The target is a phytocyanin domain-containing protein from Pteridaceae, possibly a single domain of it: MEGGLPFLVLLLNLYVGLSAASTFKVGGDAGWALNVDMQAWADSQRFYPGDVLEFDYNKEAHDVVEVTEEGFERCTAEDAIATFRSGADRIALQTESTRYFICSVPGHCPAGMKVRIQTV

The starting binder is a nanobody, numbered sequentially along its chain, as is the target: QVQLQESGGGLVQPGGSLRLSCAASGSISSFNVLGWYRQDPGKGRELVALIESSGSTFYAGSVKGRFTISRDNAKNTVYLEMSSLKPEDTAVYYCNAYRFLSGGGSANFWGQGTQVTVSS

Modelled complex:
Amino acid sequence: MEGGLPFLVLLLNLYVGLSAASTFKVGGDAGWALNVDMQAWADSQRFYPGDVLEFDYNKEAHDVVEVTEEGFERCTAEDAIATFRSGADRIALQTESTRYFICSVPGHCPAGMKVRIQTV
Amino acid sequence: QVQLQESGGGLVQPGGSLRLSCAASGSISSFNVLGWYRQDPGKGRELVALIESSGSTFYAGSVKGRFTISRDNAKNTVYLEMSSLKPEDTAVYYCNAYRFLSGGGSANFWGQGTQVTVSS
Repeated sequence: MEGGLPFLVLLLNLYVGLSAASTFKVGGDAGWALNVDMQAWADSQRFYPGDVLEFDYNKEAHDVVEVTEEGFERCTAEDAIATFRSGADRIALQTESTRYFICSVPGHCPAGMKVRIQTV
Repeated sequence: QVQLQESGGGLVQPGGSLRLSCAASGSISSFNVLGWYRQDPGKGRELVALIESSGSTFYAGSVKGRFTISRDNAKNTVYLEMSSLKPEDTAVYYCNAYRFLSGGGSANFWGQGTQVTVSS
């Protein structure tokens, strides 16, 4: 069912559209860890609906907790929206939003294991 | 139920050294994260150093290069070697032990604290 000019044009358009959706390793090469400027990493790029965050980390040392803006500012998981601890969590950015993630292990969020992700 | 007891605090001149010890009433090998925190009067507890089960460490910027966290699993003891001490290091120092539970919760234990005073 392939061939012809309309099919080729459709495939090129689909390819361009697919290249607009990306998977981002949170924290870059270092991943989700202490001693990473997570917010500088996040602010260096743009996130769109359809993009995926990948949190890679030692699950014996960290977790990933989605929190409210207040939980992010106070470094508390008391208002946790979702909790992940697989060591390789993939989280879809389905809509325009601002989402907040912390590590809930004591001391880690105040030490910089937190990130605000704005999806535009 | 693990109890943690700190020792080794005291009065020291600027530029001096101290070794803090934290003796656990049980095995420390099962904890995911062990740490040292400190607290000034009227302020919250501040993270000083962490050691993960993997052996990876974290240090607050204010102590990096001067303090070293370590552990001795055979003695169930966590250490903080402090050198080049400054008046700003004056605080009560607390030992912390943290473990994820298989059921999805966590266990978090604190010591009673030991006073470190660096005289000006």

All structures and effects described here come from computation, and none has been measured in the laboratory.

## Mutant 1: position 32

The starting design is the template, meaning the best design so far, on which each mutant is built and against which it is judged. The first replacement is N to E at position 32, in CDR1. N32 packs against the target's E60 and hydrogen-bonds to it, backbone included.

Predicted binding is essentially unchanged, so the template stays. E32 still touches E60, but loses the hydrogen bonds and brings like charges together. Those bonds may therefore be worth little.

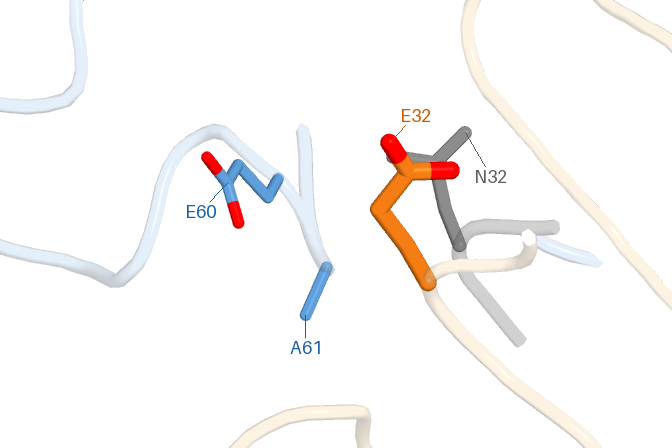
N to E at position 32 beside target E60 and A61, with the old side chain gray, the new one orange and target residues blue. These views use one predicted model apiece and draw its polar contacts as dashes; the text counts only contacts that most of the models share.

## Mutant 2: positions 50 and 100

This mutant combines L to F at position 50, in CDR2, with F to Y at position 100, in CDR3. L50 rests on the target's H108, and F100 on its H62, D63, R85 and V105.

The pair is predicted to bind about as tightly as the template and is not kept. F50 spreads over target L34, G107, H108 and A111, while Y100 meets E60, R85 and V105. Both rings seem to be accommodated, though opposing effects could be cancelling.

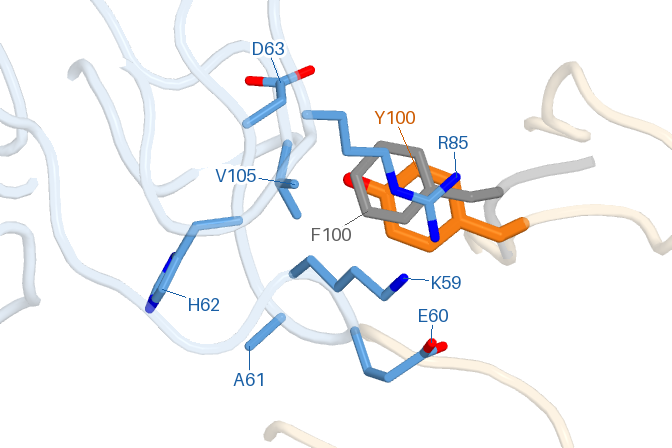
F to Y at position 100, with target E60, H62, D63, R85 and V105.

## Mutant 3: position 50

Next is L to Y at position 50, replacing the leucine that lies against target H108.

Predicted binding hardly moves, and L50 remains. Y50 reaches target L34 as well as H108, but the binder's Y37 loses its hydrogen bond to the backbone of target G107. A larger side chain here appears to rearrange contacts without a net benefit.

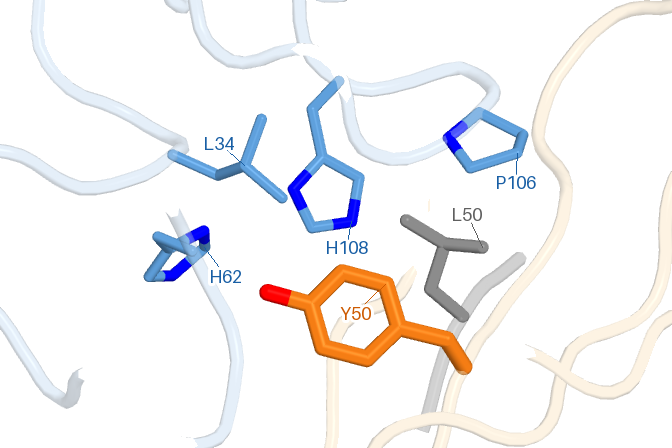
L to Y at position 50, near target L34 and H108.

## Mutant 4: position 98

The replacement is Y to E at position 98, in CDR3, where the tyrosine lies against the target's V105 and P106.

Predicted binding is much weaker, and the mutant is dropped. No reliable bound arrangement emerges. Valine and proline side chains cannot compensate a charge, so shielding glutamate from water against them is probably costly.

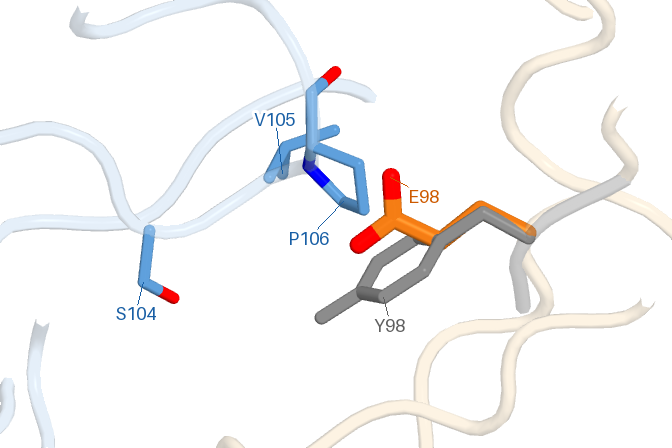
Y to E at position 98, overlaid on the template's pose beside target V105 and P106.

## Mutant 5: position 98

Y to R at position 98 puts the opposite charge in place of the ring touching target V105 and P106.

This mutant is predicted to bind far more weakly and is set aside. Its placement on the target is also uncertain, and the two results suggest that this nonpolar patch disfavors charge of either sign.

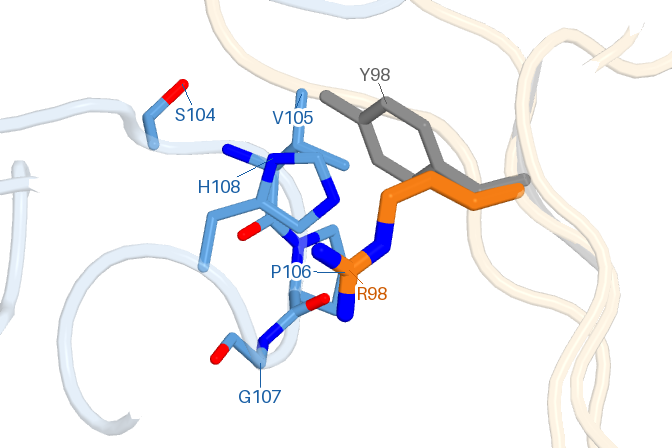
Y to R at position 98, superimposed on the template's pose near target V105, P106 and G107.

## Mutant 6: position 98

Y to S at position 98 swaps the ring on target V105 and P106 for a small, neutral side chain.

Predicted binding is comparable to that of the template, which is retained. S98 touches only P106, while the binder's E52 gains a hydrogen bond to target H108. The ring is evidently dispensable, which points to charge as the likelier problem with glutamate and arginine.

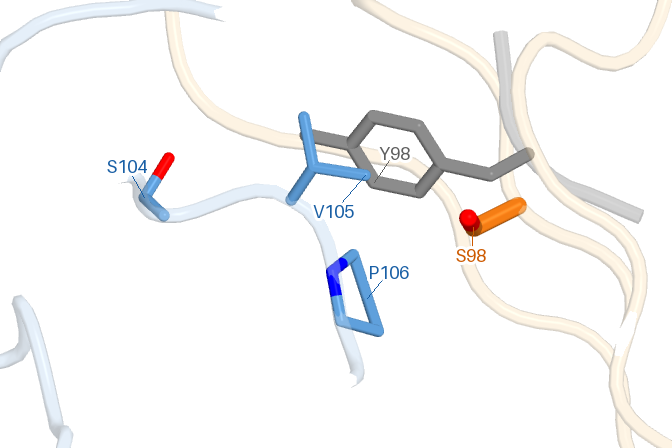
Y to S at position 98, with target S104, V105 and P106.

## Mutant 7: position 98

Y to P at position 98 again removes the tyrosine from target V105 and P106.

The proline mutant is predicted to bind more weakly and is not carried forward. The model cannot place it with confidence. Since serine is tolerated, the cause may lie in the backbone, which proline constrains and deprives of an amide hydrogen.

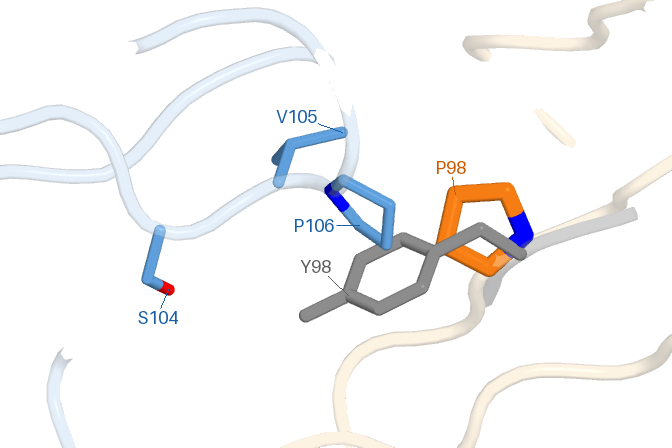
Y to P at position 98, next to target S104, V105 and P106.

## Mutant 8: positions 32 and 52

N to R at position 32 comes with E to T at position 52, in CDR2. N32 hydrogen-bonds to target E60, and E52 contacts target A61.

Predicted binding is far weaker, so both are discarded. Arginine might seem a natural partner for E60, yet no dependable complex results. Either its bulk or the loss of E52 could be responsible.

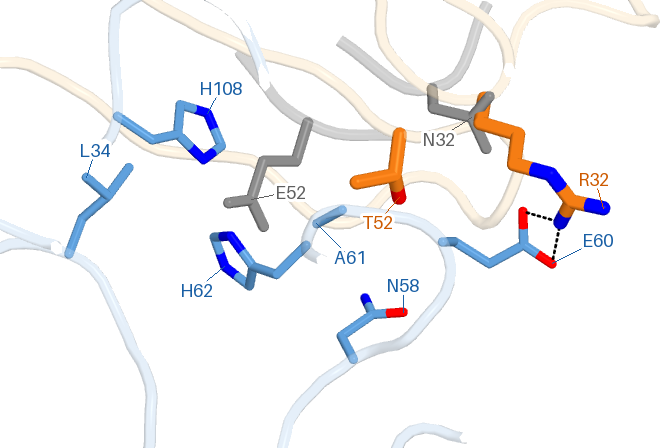
N to R at position 32 and E to T at position 52, around target E60, A61 and H108.

## Mutant 9: position 108

The replacement is N to Y at position 108, in CDR3. The binder's N108 only grazes target P106.

There is no appreciable change in predicted binding, and the template stands. Y108 finds no lasting contact with the target, probably because it sits at the edge of the interface.

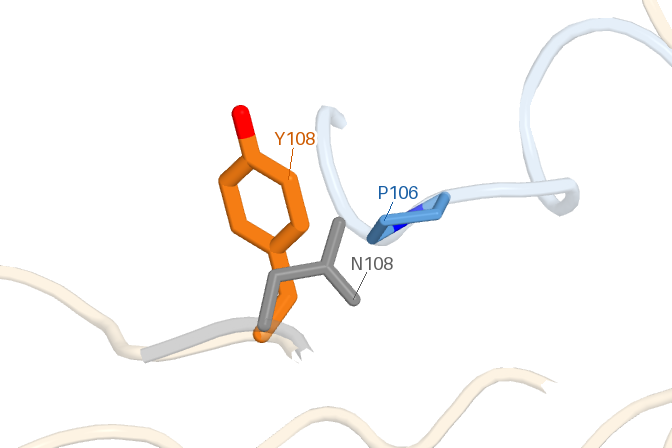
N to Y at position 108, with target P106.

## Mutant 10: position 98

Y to F at position 98 removes just the hydroxyl from the ring against target V105 and P106.

Predicted binding is stronger, and this mutant becomes the template. F98 touches the same residues, while the binder's V33 loses contact with V105 and its Y37 loses the bond to G107. The contacts alone do not explain the gain, but a wholly nonpolar ring may suit this patch better.

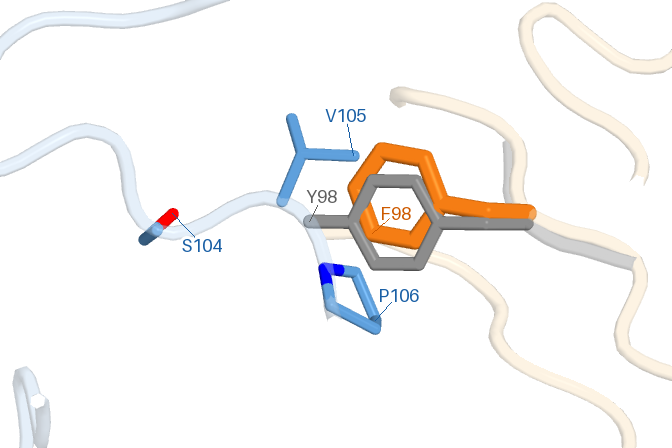
Y to F at position 98, beside target V105 and P106.

## Mutant 11: position 33

The template, now carrying F98, receives V to Y at position 33, in CDR1. V33 only brushes target A61, V105 and H108.

The mutant is predicted to bind much more weakly, so V33 stays. No convincing bound structure is found. The gap among these target residues may simply be too small for tyrosine.

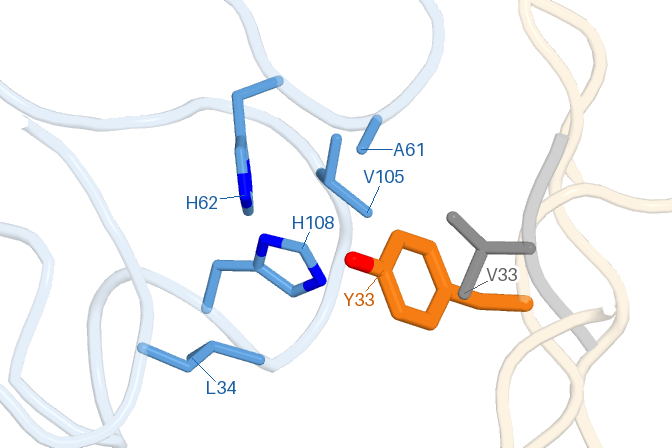
V to Y at position 33, among target A61, V105 and H108.

## Mutant 12: positions 100 and 108

F to D at position 100 is paired with N to F at position 108. In this template F100 contacts target E60, H62, D63, R85 and V105, whereas N108 scarcely reaches P106.

Predicted binding becomes much weaker, and neither is kept. The complex cannot be modelled reliably. Because position 108 tolerated a ring earlier, suspicion falls on D100, which trades a broad surface for a negative charge near E60 and D63, though this mutant cannot separate the two.

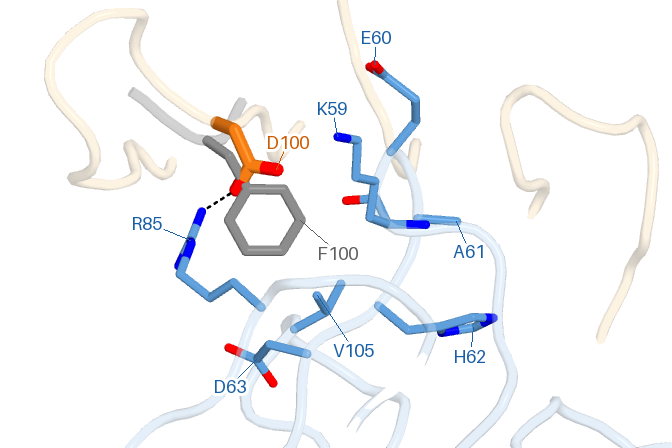
F to D at position 100, with target E60, H62, D63, R85 and V105.

## Mutant 13: position 100

F to I at position 100 stays hydrophobic but changes the shape presented to target E60, H62, D63, R85 and V105.

Much weaker binding is predicted, and the template keeps F100. The mutant has no well-defined position on the target. Hydrophobicity alone seems insufficient, as a short, branched side chain probably cannot span this site like a flat ring.

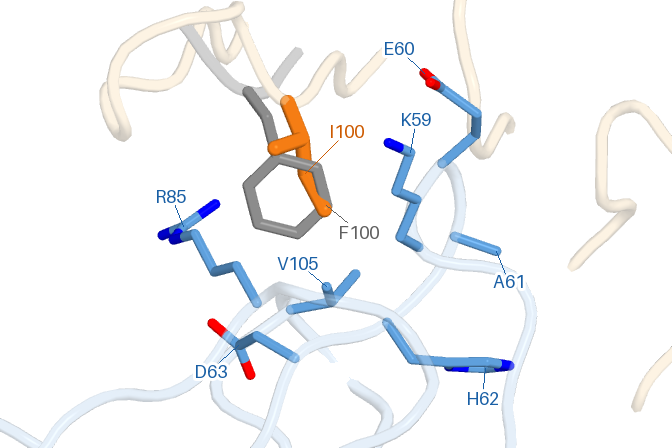
F to I at position 100, near target E60, H62, D63, R85 and V105.

## Mutant 14: positions 100 and 106

F to W at position 100 accompanies S to R at position 106, also in CDR3. F100 covers target E60, H62, D63, R85 and V105, while S106 has no consistent contact.

The pair is predicted to bind more tightly and becomes the template. W100 lies against E60, D63, R85 and V105 and hydrogen-bonds to the backbone of E60, something phenylalanine's ring cannot do. R106 hydrogen-bonds to target S104, including its backbone. Either or both could account for the gain.

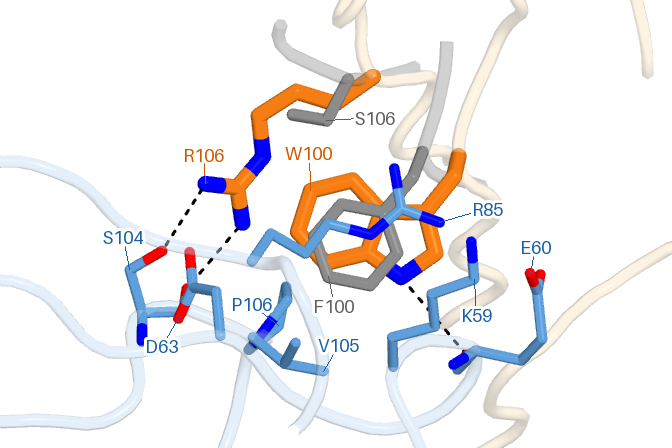
F to W at position 100 and S to R at position 106, with target E60, D63, R85, S104 and V105.

## Mutant 15: position 32

To F98, W100 and R106 this mutant adds N to V at position 32. Here N32 hydrogen-bonds to the backbone of target E60.

Predicted binding is much stronger, making this the new template. V32 gives up the bond and nestles against target A61. The binder's V33 regains V105, and its framework residue L47 picks up P110 and A111. A compact nonpolar side chain plausibly fits the alanine better and lets the wider interface settle.

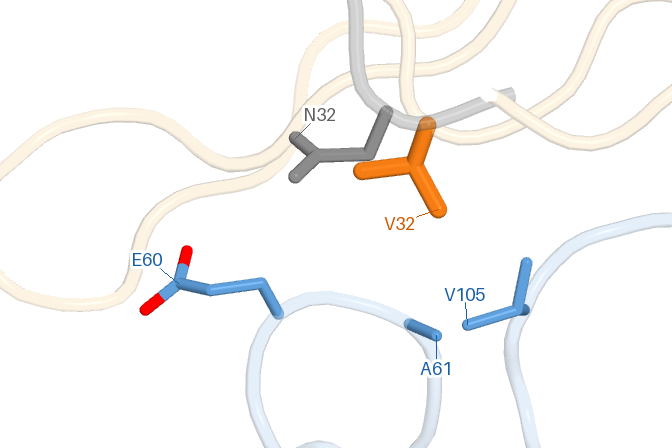
N to V at position 32, with target E60, A61 and V105.

## Mutant 16: positions 98 and 100

F to Y at position 98 is combined with W to R at position 100. F98 rests on target V105 and P106, and W100 contacts E60, D63, R85 and V105, with a hydrogen bond to the E60 backbone.

The mutant is predicted to bind far more weakly and is not adopted. Y98 keeps the same partners, but the tryptophan's contacts vanish, and the binder's R100 and R106 both sit near target R85. Repulsion and lost packing probably contribute, as may the restored hydroxyl.

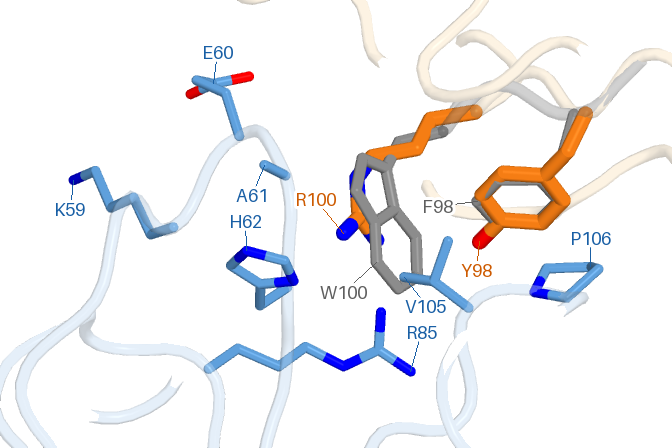
F to Y at position 98 and W to R at position 100, near target E60, R85, V105 and P106.

## Mutant 17: positions 98 and 100

F to L at position 98 and W to V at position 100 replace the ring on target V105 and P106 and the ring on E60, D63, R85 and V105.

Predicted binding is far weaker, leaving the template unchanged. No trustworthy complex is obtained. The isoleucine result makes V100 the likelier cause, although L98 is never tested alone.

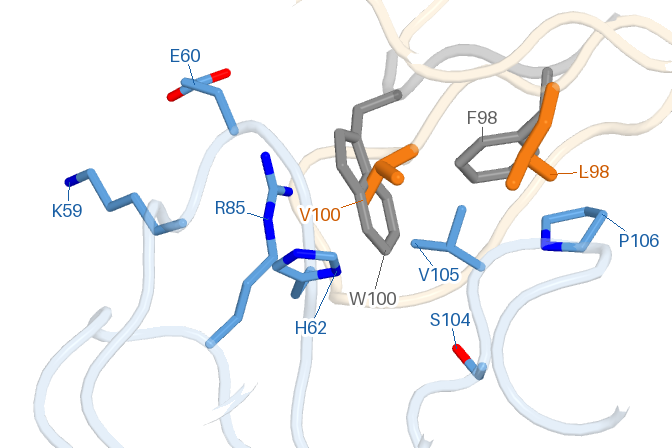
F to L at position 98 and W to V at position 100, overlaid on the template's pose near target E60, R85, V105 and P106.

## What the predictions favor

The best design is mutant 15, which carries V32, F98, W100 and R106. Its interface is modelled with confidence, and it is predicted to bind far more tightly than the starting nanobody.

Its sequence is: QVQLQESGGGLVQPGGSLRLSCAASGSISSFVVLGWYRQDPGKGRELVALIESSGSTFYAGSVKGRFTISRDNAKNTVYLEMSSLKPEDTAVYYCNAFRWLSGGGRANFWGQGTQVTVSS

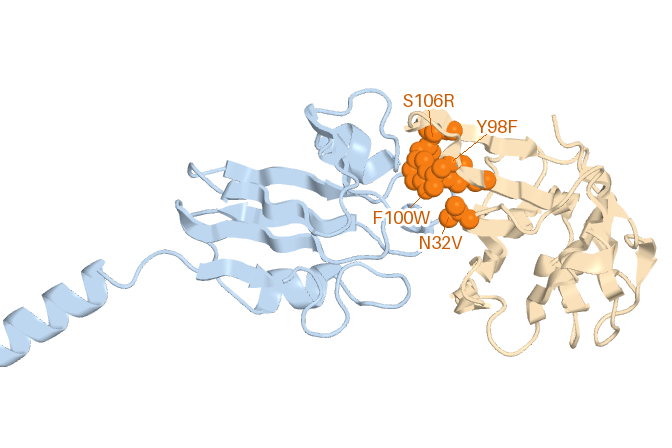
The final complex, with the target pale blue, the binder pale orange and the side chains that differ from the start as orange spheres.

The predictions favor a binder that grips the target's loop from S104 to G107 together with the neighboring surface at E60, A61, D63 and R85. Position 100 wants an aromatic ring, position 98 an uncharged side chain, with phenylalanine the best tried, and position 32 a compact nonpolar one such as valine. Tryptophan at 100 and arginine at 106, which bonds to target S104, are favored as a pair.

The binder's Y37, L47, L50, E52, T57 and F58 extend the interface across target G107, H108, P110, A111, L34 and N35. Added bulk at binder positions 50 or 108 brings no predicted gain. The replacements to avoid are a charge or proline at 98, a large ring at 33 and, most likely, a short branched or charged side chain at 100.